Designing a nanobody against a muconolactone isomerase domain

The target is a muconolactone isomerase domain-containing protein from Bacteroidota, and the sequence used here may be just one domain of it. The site is made of helices and loops, with a little strand at its edge. The binder is a nanobody of 121 residues. Every structure here is a computed model, and every verdict on binding is a prediction, not a measurement.

Target sequence: MNQFMVEILLPTYMSDALFAYLPQQQRVVNKLFKQGIICSYSFALNRSKIWIVFNCACKSDVADFVEQFPIAAYTDYTISELAFSEQLDYAISTMSLN

Starting nanobody: QVQLVESGGRLVQTGGSLRLSCAASGDTSGLINMGWFRQAPGKEREFVAAIIFRNDNTYYADSVAGRFTISRDNAKNTVALQMNSLKPEDTAIYYCAADVRRGPREVVQYWGQGTQVTVSS

This is the structural model for those sequences.
């Protein structure tokens, strides 16, 4: 498995329909997290961009997931293969991780 | 420009069914989706259902899931909303809406005139 950064560019105006798809978009993202297919998902405060780190075998698998997003038809995106990706360990504050 | 023409709104009894239709015409190149919003008196307009044209994926508001079905007919730019098990709270003006991509980050939203659906007890 390899890691890929996807940068998604959203329209400057968020239509009522695009806004209404965001809950379903989040549900799809949550499912991909549970499956280990993605390991990060970030949304810009100004709503212009989304960044996603995928764990996939190849770029074409990443593209297939992105094209199935509820928001996909509104977006342009780029896929970059990563040499590595590190996240700060937040010093887990709960008693268990499941 | 895109024009959206709705039809099918009427008075029905609680538990009844109704089918709305919407046809898009004009410059429909770049059409992303078509769908339905509704507005009851004194309430904000709310999303009901939509279908994405490139893959036919459908999306529903939680309040109508399982009761309403959106579909496309053979004419590609026409959608229907089948509304079953209607309740008085479904009473609203139903608006057809479409999003059209006109450029790299440019999406234009179009609205129909609205069709009244009234569900009587």
């Amino acid at each position: 498995m390899n890691q890929f950064m996807v940068e998604i560019l959203l329209p400057t105006y968020m239509s009522d329909a695009l806004f209404a798809y965001l809950p379903q978009q989040q549900r799809v993202v949550n499912k991909l997290f549970k499956q280990g297919i993605i390991c990060s998902y970030s949304f810009a405060l100004n709503r212009s961009k989304i960044w996603i780190v995928f764990n996939c075998a190849c770029k074409s698998d990443v593209a297939d997931f992105v094209e199935q997003f509820p928001i996909a038809a509104y977006t342009d995106y780029t896929i970059s293969e990563l040499a590595f990706s590190e996240q700060l360990d937040y010093a887990i504050s709960t008693m268990s991780l499941n | 420009q895109v024009q959206l023409v709705e039809s099918g709104g009427r008075l029905v009894q609680t538990g009844g069914s109704l089918r709305l239709s919407c046809a898009a015409s004009g410059d429909t190149s770049g059409l992303i989706n078509m769908g339905w919003f509704r507005q009851a008196p004194g309430k904000e307009r709310e999303f009901v259902a939509a279908i994405i044209f490139r893959n036919d994926n459908t999306y529903y508001a939680d309040s109508v899931a399982g009761r309403f079905t959106i579909s496309r007919d053979n004419a590609k730019n026409t959608v229907a909303l089948q509304m079953n098990s209607l309740k008085p709270e479904d009473t609203a003006i139903y608006y057809c809406a479409a999003d059209v991509r006109r450029g790299p980050r440019e999406v234009v939203q179009y609205w129909g005139q609205g069709t009244q659906v009234t569900v009587s007890s």

Residues are numbered sequentially along each chain, not by an antibody scheme. At the start, the nanobody's CDR2 sits against target Tyr21, Gln24 and Glu67, CDR1 touches Tyr21, Ala73 and Tyr74, and CDR3 reaches from the Leu10 to Asp16 stretch across to Tyr74 and Asp76. Framework side chains cover target Asp16, Ala17 and Ala20. Each round makes substitutions in the best nanobody so far, called the reference, and is judged against it.

Q: Is Asp99 to Tyr, in CDR3, beneficial, detrimental or neutral?

A: Strongly detrimental, by prediction. Asp99 hydrogen bonds to target Ser15 and Tyr74 and rests against Tyr74. With tyrosine, the model cannot place the nanobody reliably. A bulky ring is probably a poor stand-in for a short carboxylate bridging two hydroxyls.

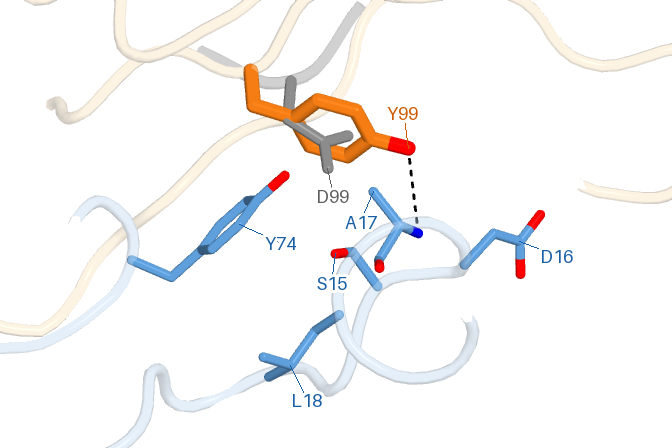
Asp99 to Tyr near target Ser15 and Tyr74, with the old side chain gray, the new one orange and target residues blue. Here and below, any dashes link polar atoms that lie close in one sampled model; only those that persist from model to model count as bonds in the text.

Q: How would you describe the impact of Asn33 to Leu in CDR1, with Ile52 to Asn and Tyr59 to Ser in CDR2?

A: Very negative for predicted binding. Leu33 trades hydrogen bonds to target Tyr21 and Tyr74 for nonpolar contact with those rings and Ala17. Asn52 replaces packing on Tyr21 with a backbone hydrogen bond, and Ser59 still touches Tyr21 but gives up target Gln24 and Pro70. Thinner cover around Tyr21 may contribute, though no single substitution can be blamed.

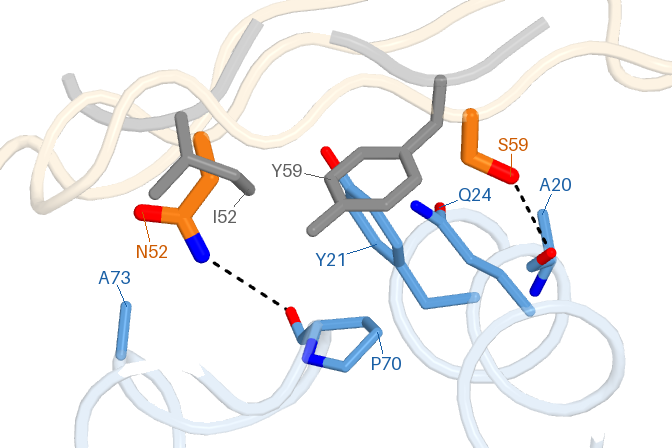
Tyr59 to Ser and Ile52 to Asn, beside target Tyr21, Gln24 and Pro70.

Q: True or false: Tyr59 to Trp, plus Arg105 to Asp and Val107 to Leu in CDR3, strengthens binding?

A: False; predicted binding gets weaker. Trp59 meets the same target residues as tyrosine. Asp105 hydrogen bonds to target Thr12 but loses the arginine's hold on the Leu10 backbone and Pro11. Leu107 keeps target Tyr74 while shifting from Pro11 to Tyr13. Letting go of that part of the target loop is a plausible cost.

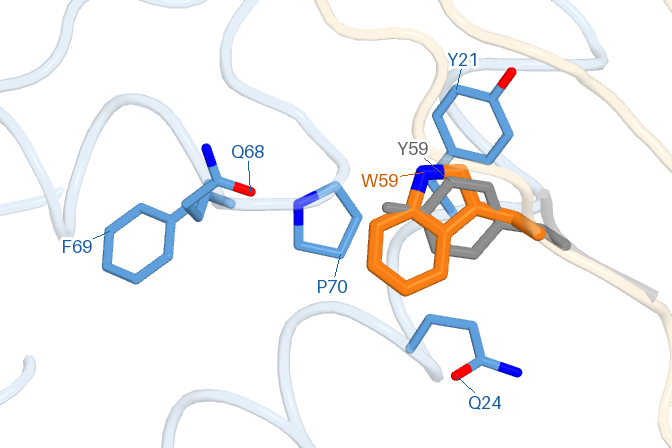
Tyr59 to Trp, with target Tyr21, Gln24 and Pro70.

Q: Is a variant with Asn57 to Val and Tyr59 to Lys in CDR2, and Arg101 to Lys in CDR3, worth pursuing?

A: No, it is expected to bind worse. Where Asn57 only grazed target Gln68, valine lies against Tyr21 and makes a backbone hydrogen bond to it. Lys59 touches target Ala20 and Tyr21 but leaves Gln24 and Pro70, and Lys101 preserves the salt bridge to target Asp76. Nanobody Asn33 and Phe47 lose Tyr21. With gains and losses so mixed, the cause is unclear.

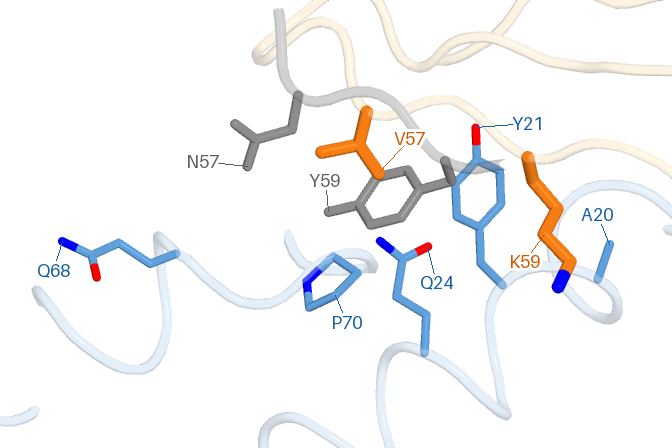
Tyr59 to Lys and Asn57 to Val, near target Ala20, Tyr21 and Gln68.

Q: In which direction does Asp99 to Val shift affinity?

A: Sharply downward, the prediction says, and no trustworthy complex emerges. Valine is close to aspartate in size but cannot hydrogen bond to target Ser15 or Tyr74. This suggests that the position needs aspartate's chemistry, not simply something smaller than tyrosine.

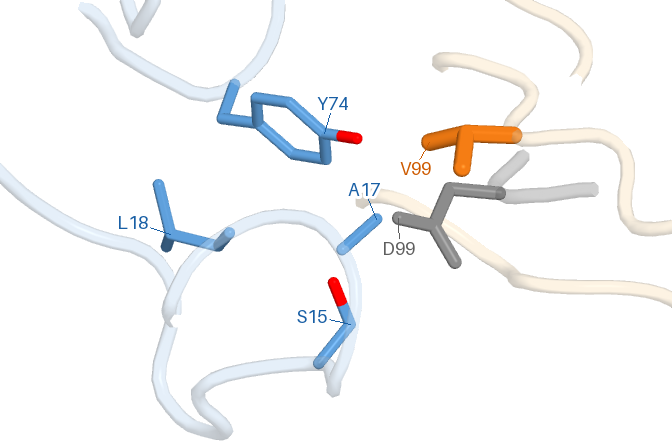
Asp99 to Val, between target Ser15 and Tyr74.

Q: Does combining Asp99 to Val, Arg105 to Leu and Val107 to Arg affect binding?

A: It seems to: predicted binding weakens greatly. These CDR3 positions normally engage target Leu10 to Thr12, Ser15 and Tyr74, but the variant's pose is too uncertain to read. Val99 does this much damage alone, so we learn little about its companions.

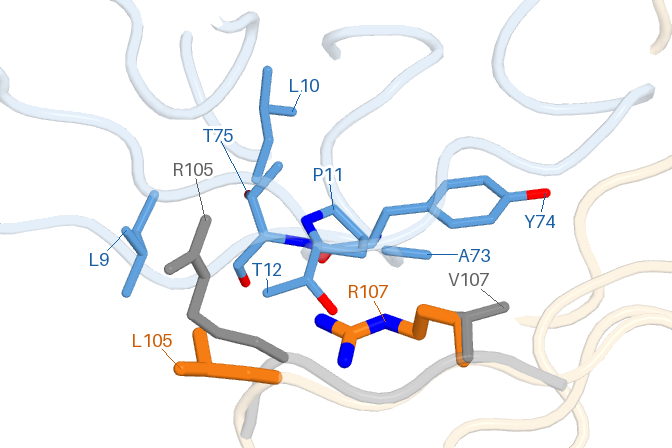
Val107 to Arg and Arg105 to Leu, laid onto the earlier design's pose near target Leu10, Pro11 and Tyr74.

Q: Which label fits Tyr59 to Asn: beneficial, detrimental or neutral?

A: Beneficial, by prediction, and this variant becomes the reference. Tyrosine lay across target Tyr21, Gln24 and Pro70. Asparagine keeps Tyr21 and hydrogen bonds to the backbone of target Ala20. Nanobody Ala50 and Asn57 gain backbone hydrogen bonds to Tyr21, and Asn57 also bonds to Gln24, although Asn33 and Phe47 lose Tyr21. The short amide seems to let CDR2 settle into a polar network. Size alone may not be enough, since the Ser59 variant formed no such network.

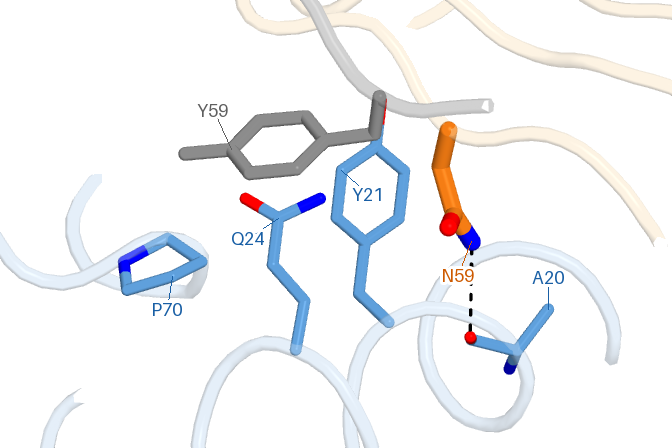
Tyr59 to Asn, with target Ala20, Tyr21 and Gln24.

Q: What is the impact of Arg54 to Tyr, in CDR2?

A: Heavily negative for modelled binding. Tyrosine keeps a hydrogen bond to the backbone of target Glu67 and packs against Ala73 instead of Ala72, but the salt bridge to Glu67 disappears. That points to positive charge as the valuable feature here.

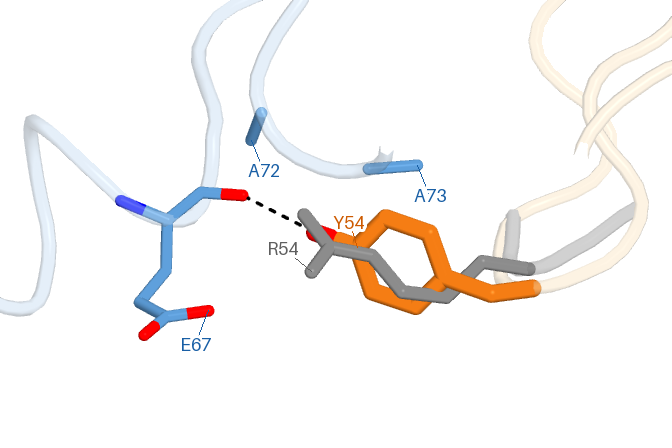
Arg54 to Tyr, beside target Glu67, Ala72 and Ala73.

Q: True or false: Ile32 to Met in CDR1, with Arg54 to His and Arg105 to Glu, strengthens binding?

A: False; binding is predicted to be far weaker, with no dependable pose. In the reference, Ile32 rests on target Ala73 and Tyr74, Arg54 pairs with Glu67, and Arg105 follows Leu9 to Thr12. Mostly neutral histidine would be a poor partner for Glu67, but the three effects cannot be separated.

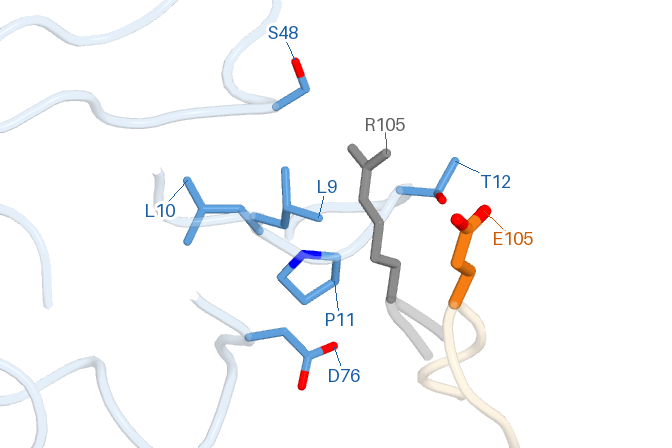
Arg105 to Glu, laid onto the earlier design's pose near target Leu9, Leu10 and Thr12.

Q: Is the combination of Asn33 to Thr, Arg54 to Lys and Asn59 to Tyr worth pursuing?

A: No, it is predicted to bind much worse. Thr33 keeps the hydrogen bond to target Tyr74. Lys54 keeps the Glu67 salt bridge, though not the contacts with its backbone or Ala72. Tyr59 regains its old packing, and the CDR2 hydrogen bonds to target Ala20, Tyr21 and Gln24 vanish, which probably explains part of the drop.

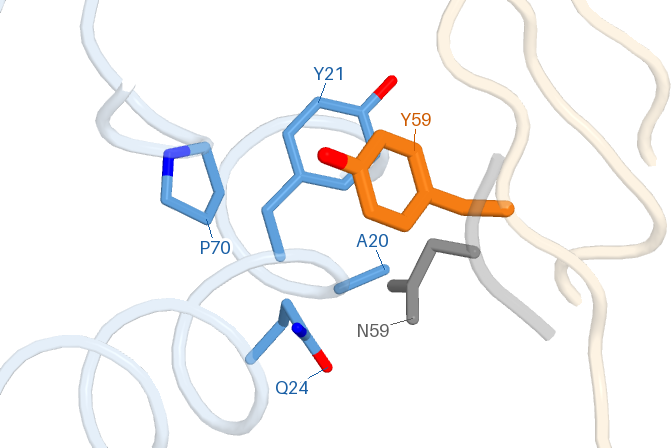
Asn59 to Tyr, near target Ala20, Tyr21 and Gln24.

Q: Which way does affinity move with Arg54 to Lys, Asn59 to Tyr and, in CDR3, Pro104 to Arg?

A: Downward, according to the model. Pro104 hardly reached target Asp76, whereas arginine forms a salt bridge with it and leans on Leu9. Lys54 still pairs with target Glu67. With Tyr59, however, the CDR2 network is again missing, and the added bridge apparently cannot make up the difference.

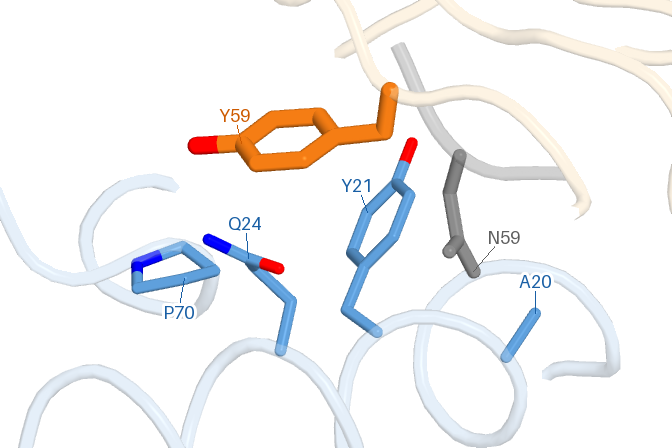
Asn59 to Tyr, with target Tyr21, Gln24 and Pro70.

Q: Do Asn33 to Ala, Arg54 to Lys and, in CDR3, Val108 to Leu together affect binding?

A: They seem to: predicted binding improves, and all three join Asn59 in the new reference. Ala33 gives up the hydrogen bond to target Tyr74, Lys54 retains the Glu67 salt bridge, and neither residue at 108 steadily touches the target. Nearby, nanobody Gln109 gains packing and hydrogen bonds with target Asp16, backbone included. The benefit may therefore be indirect, and it belongs to the set as a whole.

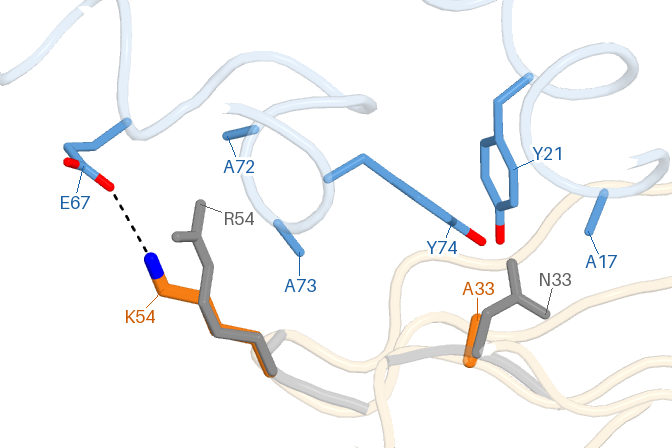
Arg54 to Lys and Asn33 to Ala, with target Glu67 and Tyr74.

Q: Taken together, are Ile52 to Ser, Arg101 to Ile and Val107 to Ser beneficial, detrimental or neutral?

A: Severely detrimental, by prediction. Ser52 swaps packing on target Tyr21 for a backbone hydrogen bond. Ile101 abandons the Asp76 salt bridge and the bond to the Thr75 backbone. Ser107 only brushes target Pro11 and Tyr13, where valine sat on Pro11 and Tyr74. Nanobody Gln109 also loses its bonds to Asp16, so the damage may be shared.

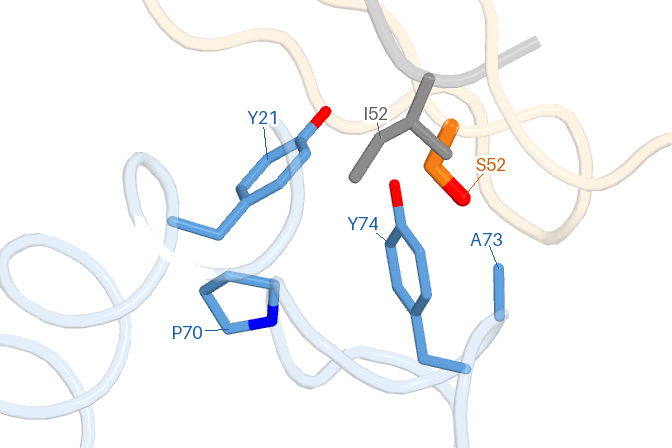
Ile52 to Ser, near target Tyr21, Pro70 and Tyr74.

Q: How would you describe the effect of Ala50 to Val, in CDR2?

A: Negative for predicted binding. Both residues touch target Tyr21 and make a backbone hydrogen bond to it, so local contacts do not explain the result. Farther away, nanobody Gln109 loses target Asp16. Perhaps the branched side chain nudges the whole nanobody out of position.

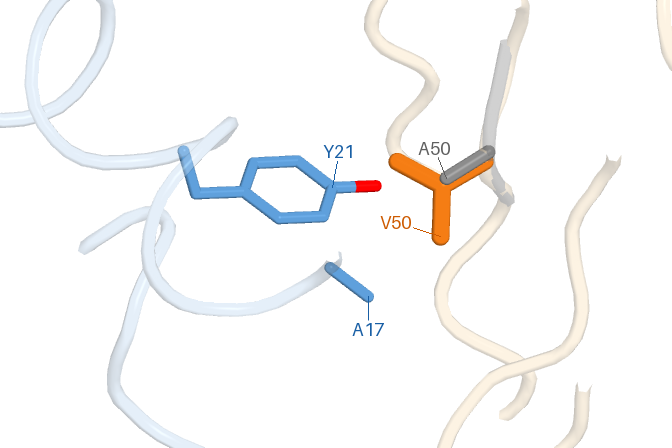
Ala50 to Val, beside target Ala17 and Tyr21.

Q: True or false: Phe53 to Trp in CDR2, with Asn59 to Tyr and Gln109 to Glu, strengthens binding?

A: False; modelled binding weakens. Position 53 makes no lasting target contact either way, and Tyr59 again comes without the CDR2 network. Glu109 bonds to the backbone of target Asp16 and Ala17, but it sets a negative charge beside Asp16, where glutamine offered a hydrogen bond. Repulsion may add to the cost.

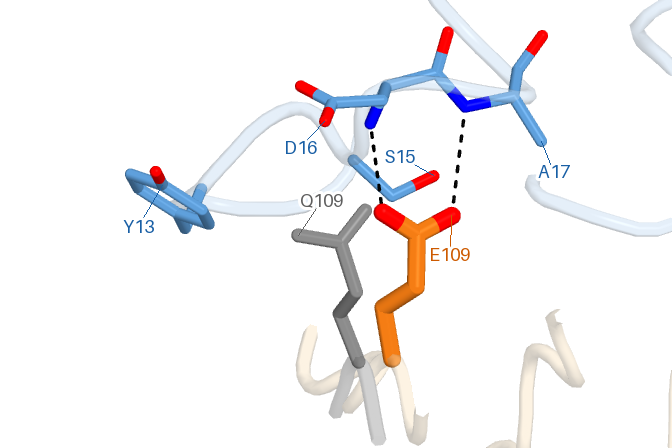
Gln109 to Glu, with target Ser15, Asp16 and Ala17.

Q: Is a variant carrying Asn57 to Thr, Asp99 to Ser and Gln109 to Asp worth pursuing?

A: No, it is expected to bind far worse, and the model finds no convincing placement. The original residues hydrogen bond to target Tyr21 and Gln24, to Ser15 and Tyr74, and to Asp16, respectively. Losing Asp99 is a likely factor given the earlier rounds, though serine is not tested alone.

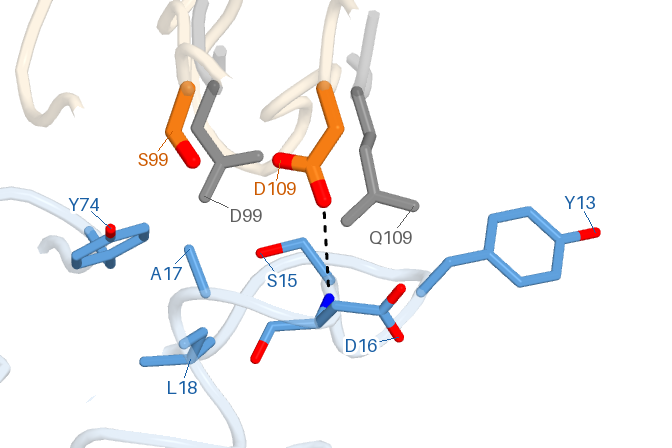
Gln109 to Asp and Asp99 to Ser, near target Ser15, Asp16 and Tyr74.

Q: Where do Lys54 to Arg, Asn59 to Tyr and Arg101 to Lys send affinity?

A: Downward, in the prediction. The salt bridges to target Glu67 and Asp76 survive, and Arg54 adds contact with Ala73, though Lys101 drops the bond to the Thr75 backbone. Tyr59 once more displaces the hydrogen bonds to target Ala20, Tyr21 and Gln24 in favor of packing, making it the likeliest cause.

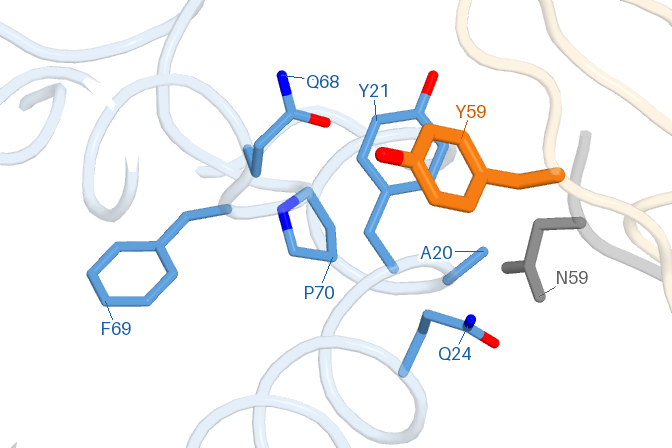
Asn59 to Tyr, among target Ala20, Tyr21, Gln24 and Pro70.

The best design overall carries Asn33 to Ala, Arg54 to Lys, Tyr59 to Asn and Val108 to Leu. It is predicted to bind far better than the starting nanobody, with a confidently modelled interface.

Final nanobody: QVQLVESGGRLVQTGGSLRLSCAASGDTSGLIAMGWFRQAPGKEREFVAAIIFKNDNTNYADSVAGRFTISRDNAKNTVALQMNSLKPEDTAIYYCAADVRRGPREVLQYWGQGTQVTVSS

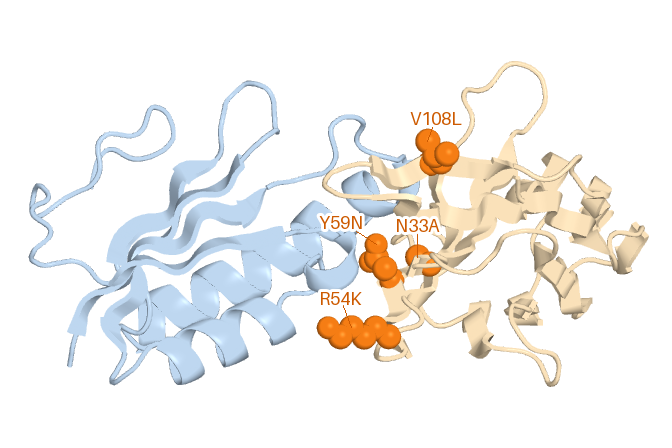
The whole final complex, with the target pale blue, the binder pale orange and side chains that differ from the start as orange spheres.

So what does this target want? The predictions favor aspartate at nanobody position 99, bridging target Ser15 and Tyr74, and a positive charge at 54 facing target Glu67. Around target Ala20, Tyr21 and Gln24, they favor hydrogen bonding from Asn59 and Asn57, with a small alanine at 50.

Other preferences rest on combined substitutions and are less certain: nonpolar Ile32, Ile52 and Val107 against the target's tyrosines, Arg101 facing Asp76, Arg105 along the Leu10 to Thr12 loop, and neutral Gln109 at Asp16. The predictions argue against replacing Asp99, removing the charge at 54, enlarging 50 or returning a ring to 59, and more tentatively against acidic side chains at 105 and 109.